# Shaping a minibinder against a crystallin surface

A tyrosine sits in a loop of our target, offering both an aromatic ring to lean on and a hydroxyl for hydrogen bonding. The target is a beta/gamma crystallin 'Greek key' domain-containing protein from Poeciliinae, and the binder is a 68-residue minibinder that meets it with two helices. Every structure and outcome here comes from computation, and none from experiment.

Target sequence: MCLQWMRLFVFFQIVFYEGQDFQGKSYDCKGDSADLYNYIRRCNSVKVQAGWWALYERNNFSGYQYIIGPGEYTGYGQWMGFNDCVRSCKIIKNCKGPLKLKLYGRPNFNGPTLEVTDNLNSLREKWPYQVMSCKVLQGSWVFYEHPNFSGRQYLLEKGEYGSPAEWGALTATIGSVRGVMELPKSDS

Starting binder: MTPRERKDKILAKLRKLLDELNDMAAKAMAKLVATEDPKERARLDKKIAKLAKMITKVEKIMRAINNL

A model of the two together, with the target as the first chain:
């Protein structure tokens, strides 16, 4: 019955503001954008109304990445940004259900392996190697440069990544990994 | 020059340094992915680790200046 899945409806909405503290020109965004320039030229604050989003410093989903969930972000420092440049964004899908990730110690899915099915706040405790390739089998994941989900962030959606450059990384140093998790909204 | 303009100028210089370090790391990583020689891989691993530490330090400084 169509009514049943409507009660589990999930929507995605983010509002970009040119000024800090939600001031100035704004753009209400409900989907992926490869180039935000035509709608907003600076981004100094953001309201994430629903869903998890990847914000990108450059157009076409490139440059520094900032993964954020529902909430209010009064300045670009609150998403660990360096300036007011947000030029593309995408909705993070597969934020529900099980998590499954396979890490490889060498490029192109070679070398030692580790299967990960839950968040790891300190990857080095279980993985003494570099992360040179990986496969995201279930869920969406964020790789963090440092332990405890800190430092530079990289979004990895379902797929195969033969080298660090394929997830936008410039080094193979990954300190922590976690799934992008969003609880279903209650439809009362 | 206002204090805000001085802050912005410092951040721009730091961002240029950060871009240079990121480029060096990307080039070293591309070589690491392409080489099979264990000795050369070890050398590149050390170089990338040093660059990663420098990048982290620059990022922390920039965030501190932005810290609001």

That tyrosine is Tyr64, and the binder initially surrounds it with Arg15, Leu18, Asn22 and Glu59. Substitutions are always made in the binder, each time on the best design so far, which we call the template.

## Variant 1

We put glutamine in place of Arg4 and isoleucine in place of Arg41. Predicted binding is improved. Position 4 makes no lasting contact either way, but Ile41, on helix 2, now rests against target Arg106. Removing a positive charge near that arginine may help, though the substitutions are not tested apart. Both enter the template.

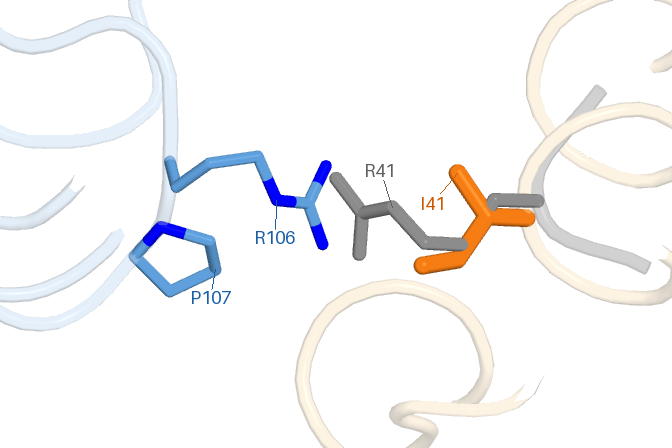
Isoleucine in place of Arg41 by target Arg106 and Pro107, with the old side chain gray, the new one orange and target residues blue. These views use one predicted model apiece and draw its polar contacts as dashes; the discussion ignores those that don't recur across predictions.

## Variant 2

Next come valine in place of Ala25, leucine in place of Val33, and glutamate in place of both Thr35 and Ala52. Predicted affinity decreases sharply. Leu33 loses valine's fit against target Pro107 and Ser163. Glu52 hydrogen-bonds to target Thr171 and Thr173, but brings its charge near target Glu145, which may offset those bonds. The template stays.

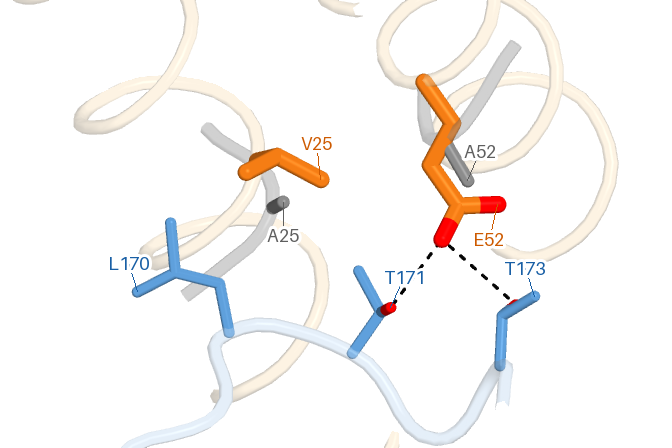
Glutamate in place of Ala52 and valine in place of Ala25, with target Leu170, Thr171 and Thr173.

## Variant 3

This variant has lysine in place of Arg15, phenylalanine in place of Leu18, glutamine in place of Ala52 and valine in place of Met62. By the model, it is far less likely to bind. The original residues touch target Glu57, Tyr64, Thr171 and Phe82. The variant cannot be placed reliably, so the cause stays open.

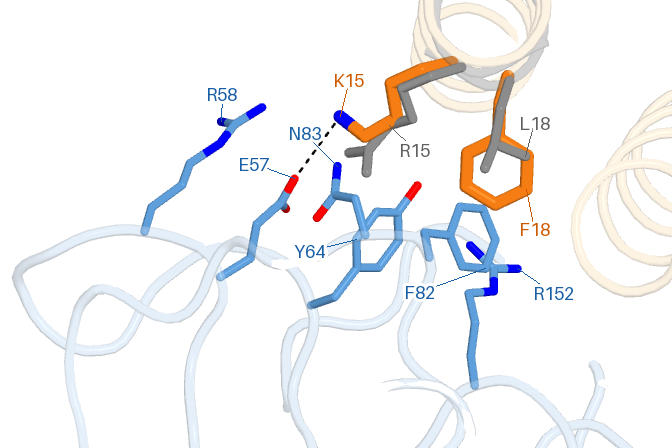
Lysine in place of Arg15 and phenylalanine in place of Leu18, with target residues including Glu57, Tyr64 and Phe82.

## Variant 4

Now take phenylalanine in place of Asn22, tyrosine in place of Val33, threonine in place of Ala52 and histidine in place of Glu59. The predicted effect is strongly negative, and no dependable complex emerges. Asn22 and Glu59 both hydrogen-bond to target Tyr64 in the template, and bulky rings may be unable to take their places.

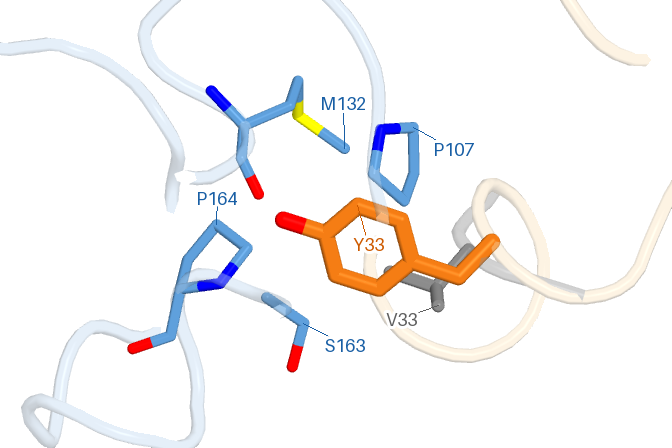
Tyrosine in place of Val33, overlaid on the earlier design's pose, with target Pro107, Met132, Ser163 and Pro164.

## Variant 5

With glutamate in place of Ala26 and alanine in place of Val33, predicted binding is greatly reduced. Glu26 reaches target Leu170, but Ala33 loses contact with target Pro107 and Ser163. Alanine is plausibly too short to hold down this end of helix 1.

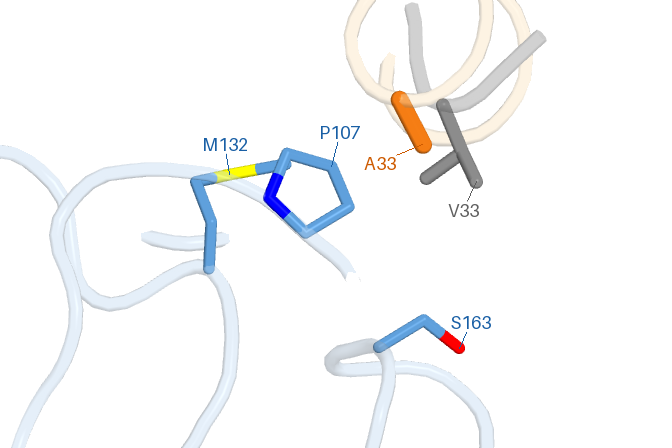
Alanine in place of Val33, with target Pro107, Met132 and Ser163.

## Variant 6

Here we have methionine in place of Arg15 and isoleucine in place of Thr56. Predicted affinity decreases steeply. Met15 still touches target Tyr64, but cannot form the salt bridge to target Glu57. Ile56 lies against target Glu145 and His146 without threonine's hydrogen bonds. Both substitutions deprive polar groups of a partner, a likely cost.

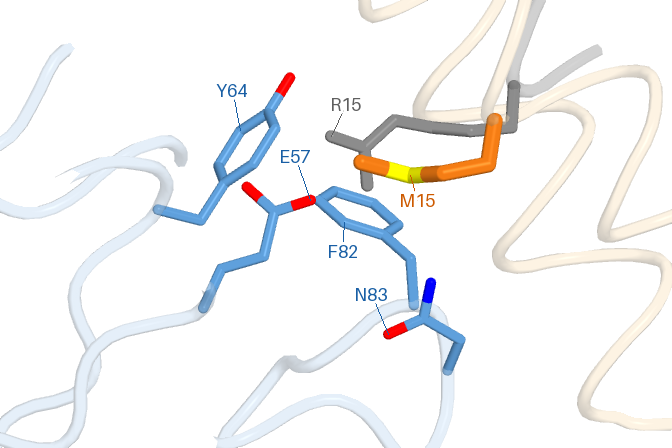
Methionine in place of Arg15, with target Glu57, Tyr64, Phe82 and Asn83.

## Variant 7

Consider leucine in place of Asn22 and aspartate in place of Thr56. The predicted effect is positive. Leu22 trades a hydrogen bond to target Tyr64 for nonpolar contact, and still touches target Leu170. Asp56 keeps a hydrogen bond to target His146, and both it and binder Glu59 now form salt bridges with target Arg152. Either the packing or the charge pairing could explain the gain, and we keep both substitutions.

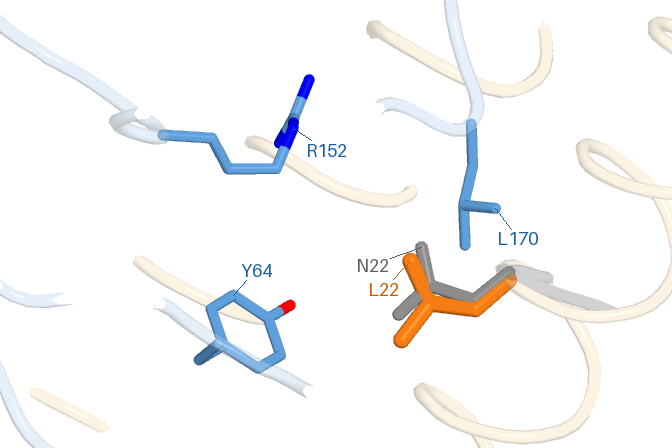
Leucine in place of Asn22, with target Tyr64, Arg152 and Leu170.

## Variant 8

Threonine returns in place of Asp56, alongside tyrosine in place of Arg63. Predicted binding is reduced. Tyr63 preserves arginine's contacts with target Met80 and Phe82, whereas Thr56 lacks the salt bridge to target Arg152 and the hydrogen bond to target His146. That points to position 56, without proving it.

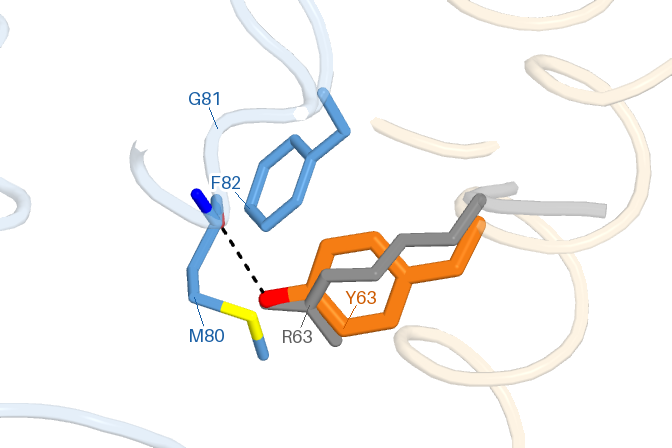
Tyrosine in place of Arg63, with target Met80, Gly81 and Phe82.

## Variant 9

Glutamate in place of Met29 and alanine in place of Asn66 make the design less likely to bind, by the model. Met29 covers target Met132, Pro164, Thr171 and Ala172, a largely nonpolar patch that probably suits a charge poorly, and Glu29 only grazes target Leu170. Ala66 gives up hydrogen bonds to target Tyr76 and the Phe82 backbone, and the whole binder shifts.

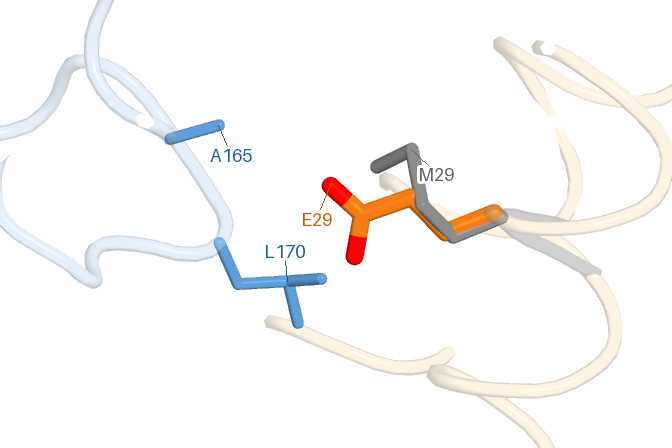
Glutamate in place of Met29, with the old binder overlaid on the new pose, by target Ala165 and Leu170.

## Variant 10

Helix 2 receives glutamine in place of Asp45, glutamate in place of Ile48, leucine in place of Ile55 and isoleucine in place of Met62. Predicted affinity increases. Gln45 and Glu48 both hydrogen-bond to target Gln130, and Glu48 also bonds to the backbone of target Ala172 while staying against Thr171. Leu55 settles onto target Arg152, and Ile62 remains on target Phe82. The new polar network is a plausible contributor, and all four substitutions go forward together.

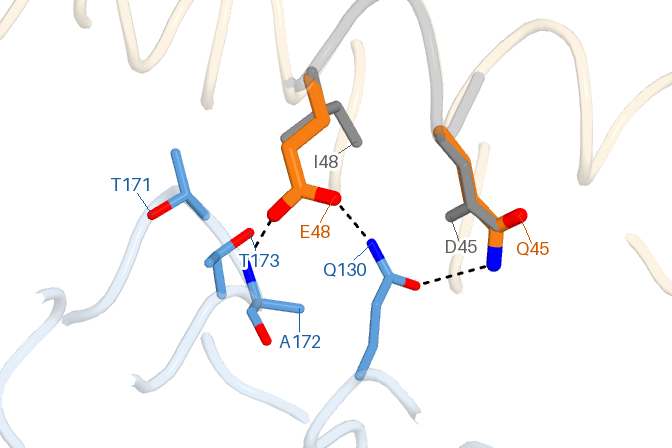
Glutamate in place of Ile48 and glutamine in place of Asp45, with target Gln130, Thr171, Ala172 and Thr173.

## Variant 11

We try isoleucine in place of Leu22 and serine in place of Asp37. Predicted binding is improved. Ile22 touches target Tyr64 and Leu170 just as leucine does, and loop position 37 has no steady partner. Elsewhere, binder Leu55 reaches target Leu170, and binder Asp56 is no longer close to target Glu145. These small adjustments do not clearly explain the gain. This becomes the template.

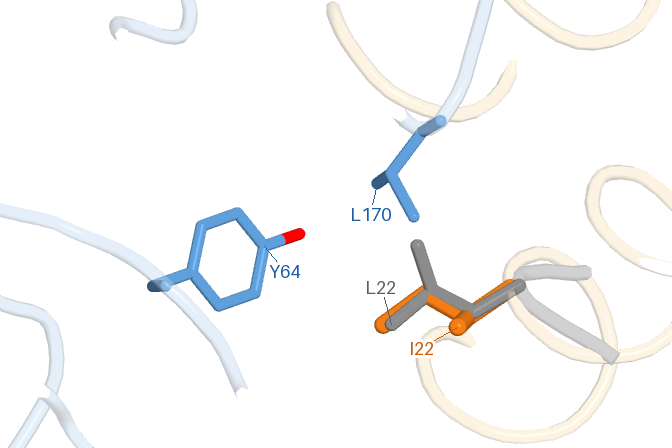
Isoleucine in place of Leu22, with target Tyr64 and Leu170.

## Variant 12

With aspartate in place of both Ile41 and Leu55, the predicted effect is strongly negative, and the binder's placement becomes uncertain. In the template, Ile41 now only brushes target Arg106, while Leu55 lies against target Arg152 and Leu170. A short, charged side chain probably cannot supply that packing, even beside an arginine.

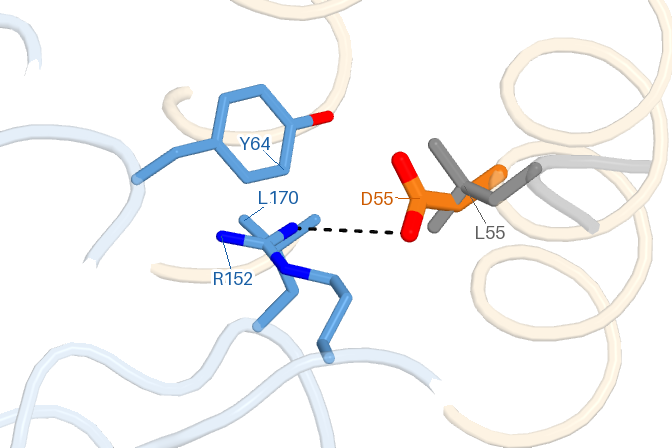
Aspartate in place of Leu55, with target Tyr64, Arg152 and Leu170.

## Variant 13

This one carries aspartate in place of Gln45, isoleucine in place of Glu48, arginine in place of Leu55 and serine in place of Lys60. Predicted affinity decreases greatly. The hydrogen bonds to target Gln130 and Ala172 disappear. Arg55 forms a salt bridge with target Glu145 but leaves Arg152, and binder Asp56 loses its bond to target His146. The new charge pair apparently cannot repay those losses.

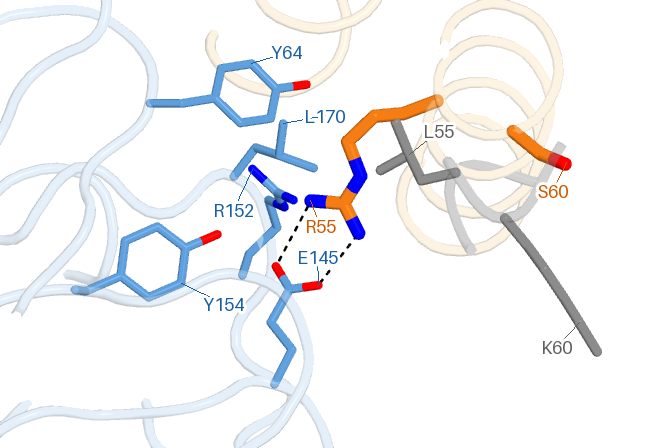
Arginine in place of Leu55 and serine in place of Lys60, with target residues including Glu145, Arg152 and Leu170.

## Variant 14

Next are valine in place of Leu18, glycine in place of Leu55, serine in place of Glu59 and glutamate in place of Arg63. The model finds binding far less likely and gives no trustworthy arrangement. Smaller side chains presumably strip contacts from target Tyr64, Phe82 and Arg152, all of which Glu59 touches in the template. Glycine may also loosen helix 2.

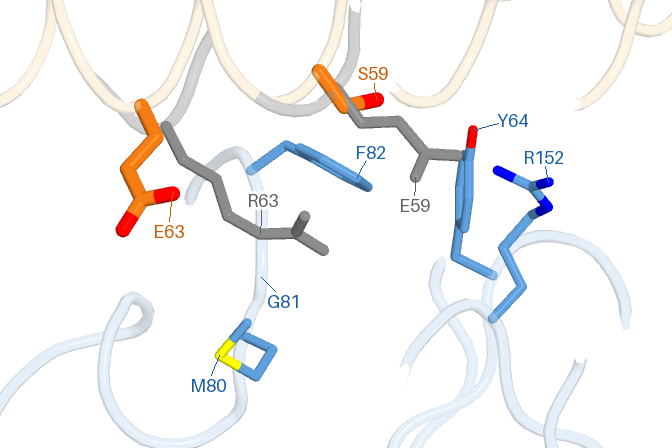
Serine in place of Glu59 and glutamate in place of Arg63, overlaid on the earlier design's pose, with target Tyr64, Met80, Gly81, Phe82 and Arg152.

## Variant 15

We put glycine in place of both Leu18 and Met29, alanine in place of Leu32 and glutamine in place of Glu48. Predicted binding is severely reduced, with no reliable docking. The first three substitutions remove nonpolar side chains that cover target Tyr64, Pro164 and Met132, so lost packing is a reasonable suspect, as is a less stable helix 1.

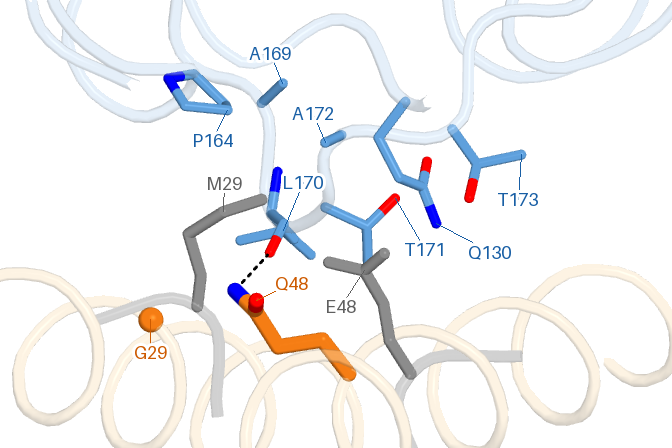
Glutamine in place of Glu48 and glycine in place of Met29, with target residues including Gln130, Pro164, Thr171 and Ala172.

## Variant 16

Lysine in place of Leu17 and aspartate in place of Ser37 leave predicted binding essentially unchanged. Neither position holds a contact with the target before or after, which fits the result. The template keeps Leu17 and Ser37.

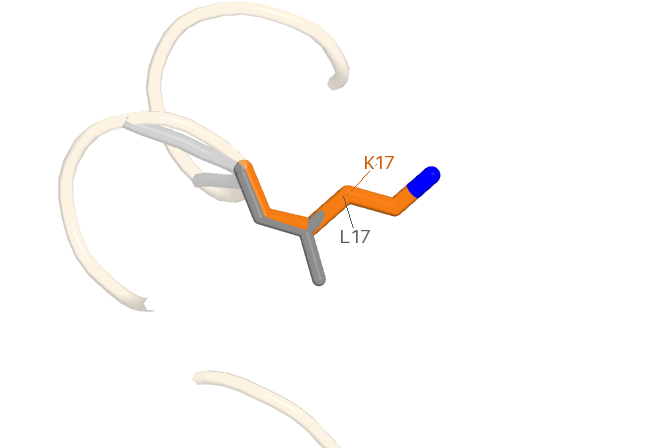
Lysine in place of Leu17, with no target residue near enough to draw.

## Variant 17

Now come serine in place of Met29, aspartate in place of Thr35, phenylalanine in place of Gln45 and leucine in place of Asn66. The predicted effect is large and negative. The model cannot position this binder with confidence. We can only infer that serine underfills the patch around target Pro164, while the new nonpolar side chains forfeit hydrogen bonds to target Gln130, Tyr76 and Phe82.

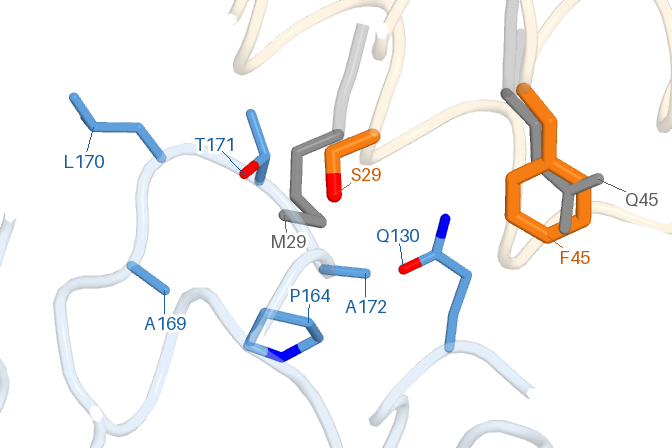
Serine in place of Met29 and phenylalanine in place of Gln45, with target residues including Gln130, Pro164 and Thr171.

## Variant 18

Take glutamine in place of Ile22 and alanine in place of Val33. Predicted affinity decreases sharply. Gln22 exchanges packing against target Tyr64 for a hydrogen bond, and Ala33 only skims target Pro107 and Met132. Both changes thin out nonpolar contact, which may explain the loss. Neither is kept.

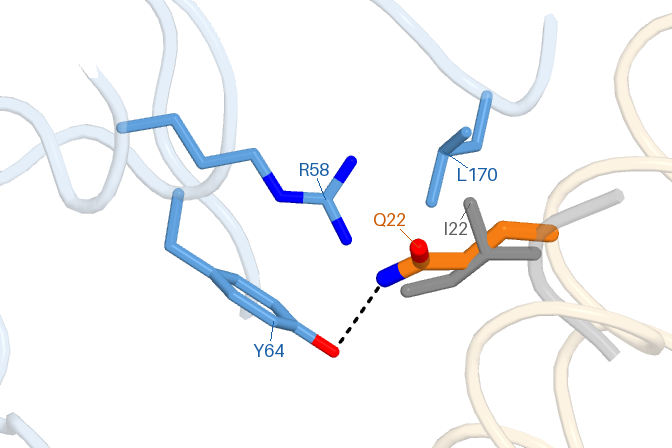
Glutamine in place of Ile22, with target Arg58, Tyr64 and Leu170.

## What this target wants

The best design overall is variant 11, which also carries the substitutions of variants 1, 7 and 10, with isoleucine succeeding leucine at position 22. Its interface is confidently modelled, and its predicted binding is far better than at the start.

Final binder: MTPQERKDKILAKLRKLLDELIDMAAKAMAKLVATESPKEIARLQKKEAKLAKMLDKVEKIIRAINNL

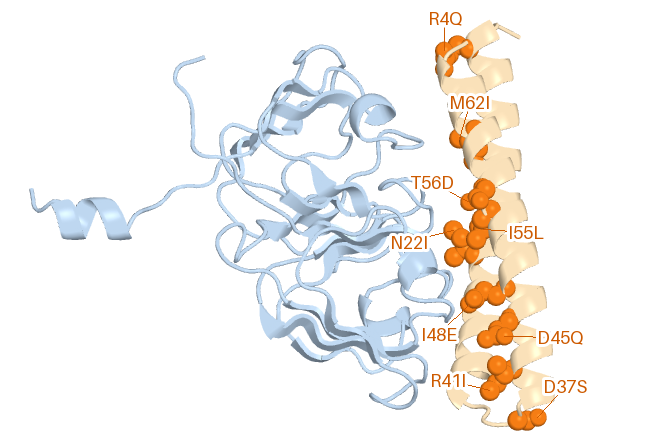
The final complex, with the target pale blue, the binder pale orange and side chains that differ from the start as orange spheres.

On helix 1, the predictions favor a nonpolar face: Leu18 and Ile22 against target Tyr64, Met29 over target Pro164, Thr171 and Ala172, Leu32 on target Met132, and Val33 on target Pro107 and Ser163. Binder Arg15 borders this face with a salt bridge to target Glu57.

On helix 2, they favor matched polar groups: Gln45 and Glu48 for target Gln130, acidic Asp56 and Glu59 for target Arg152, and Asn66 for target Tyr76 and the Phe82 backbone. Binder Leu55, Ile62 and Arg63 supply packing between them.

Because substitutions come in groups, these preferences remain inferences. The predictions disfavor designs that shrink the nonpolar face, replace Val33 with something smaller or bulkier, put a charge at binder position 29 or 55, or leave target Glu57, Gln130 and Arg152 without their polar partners.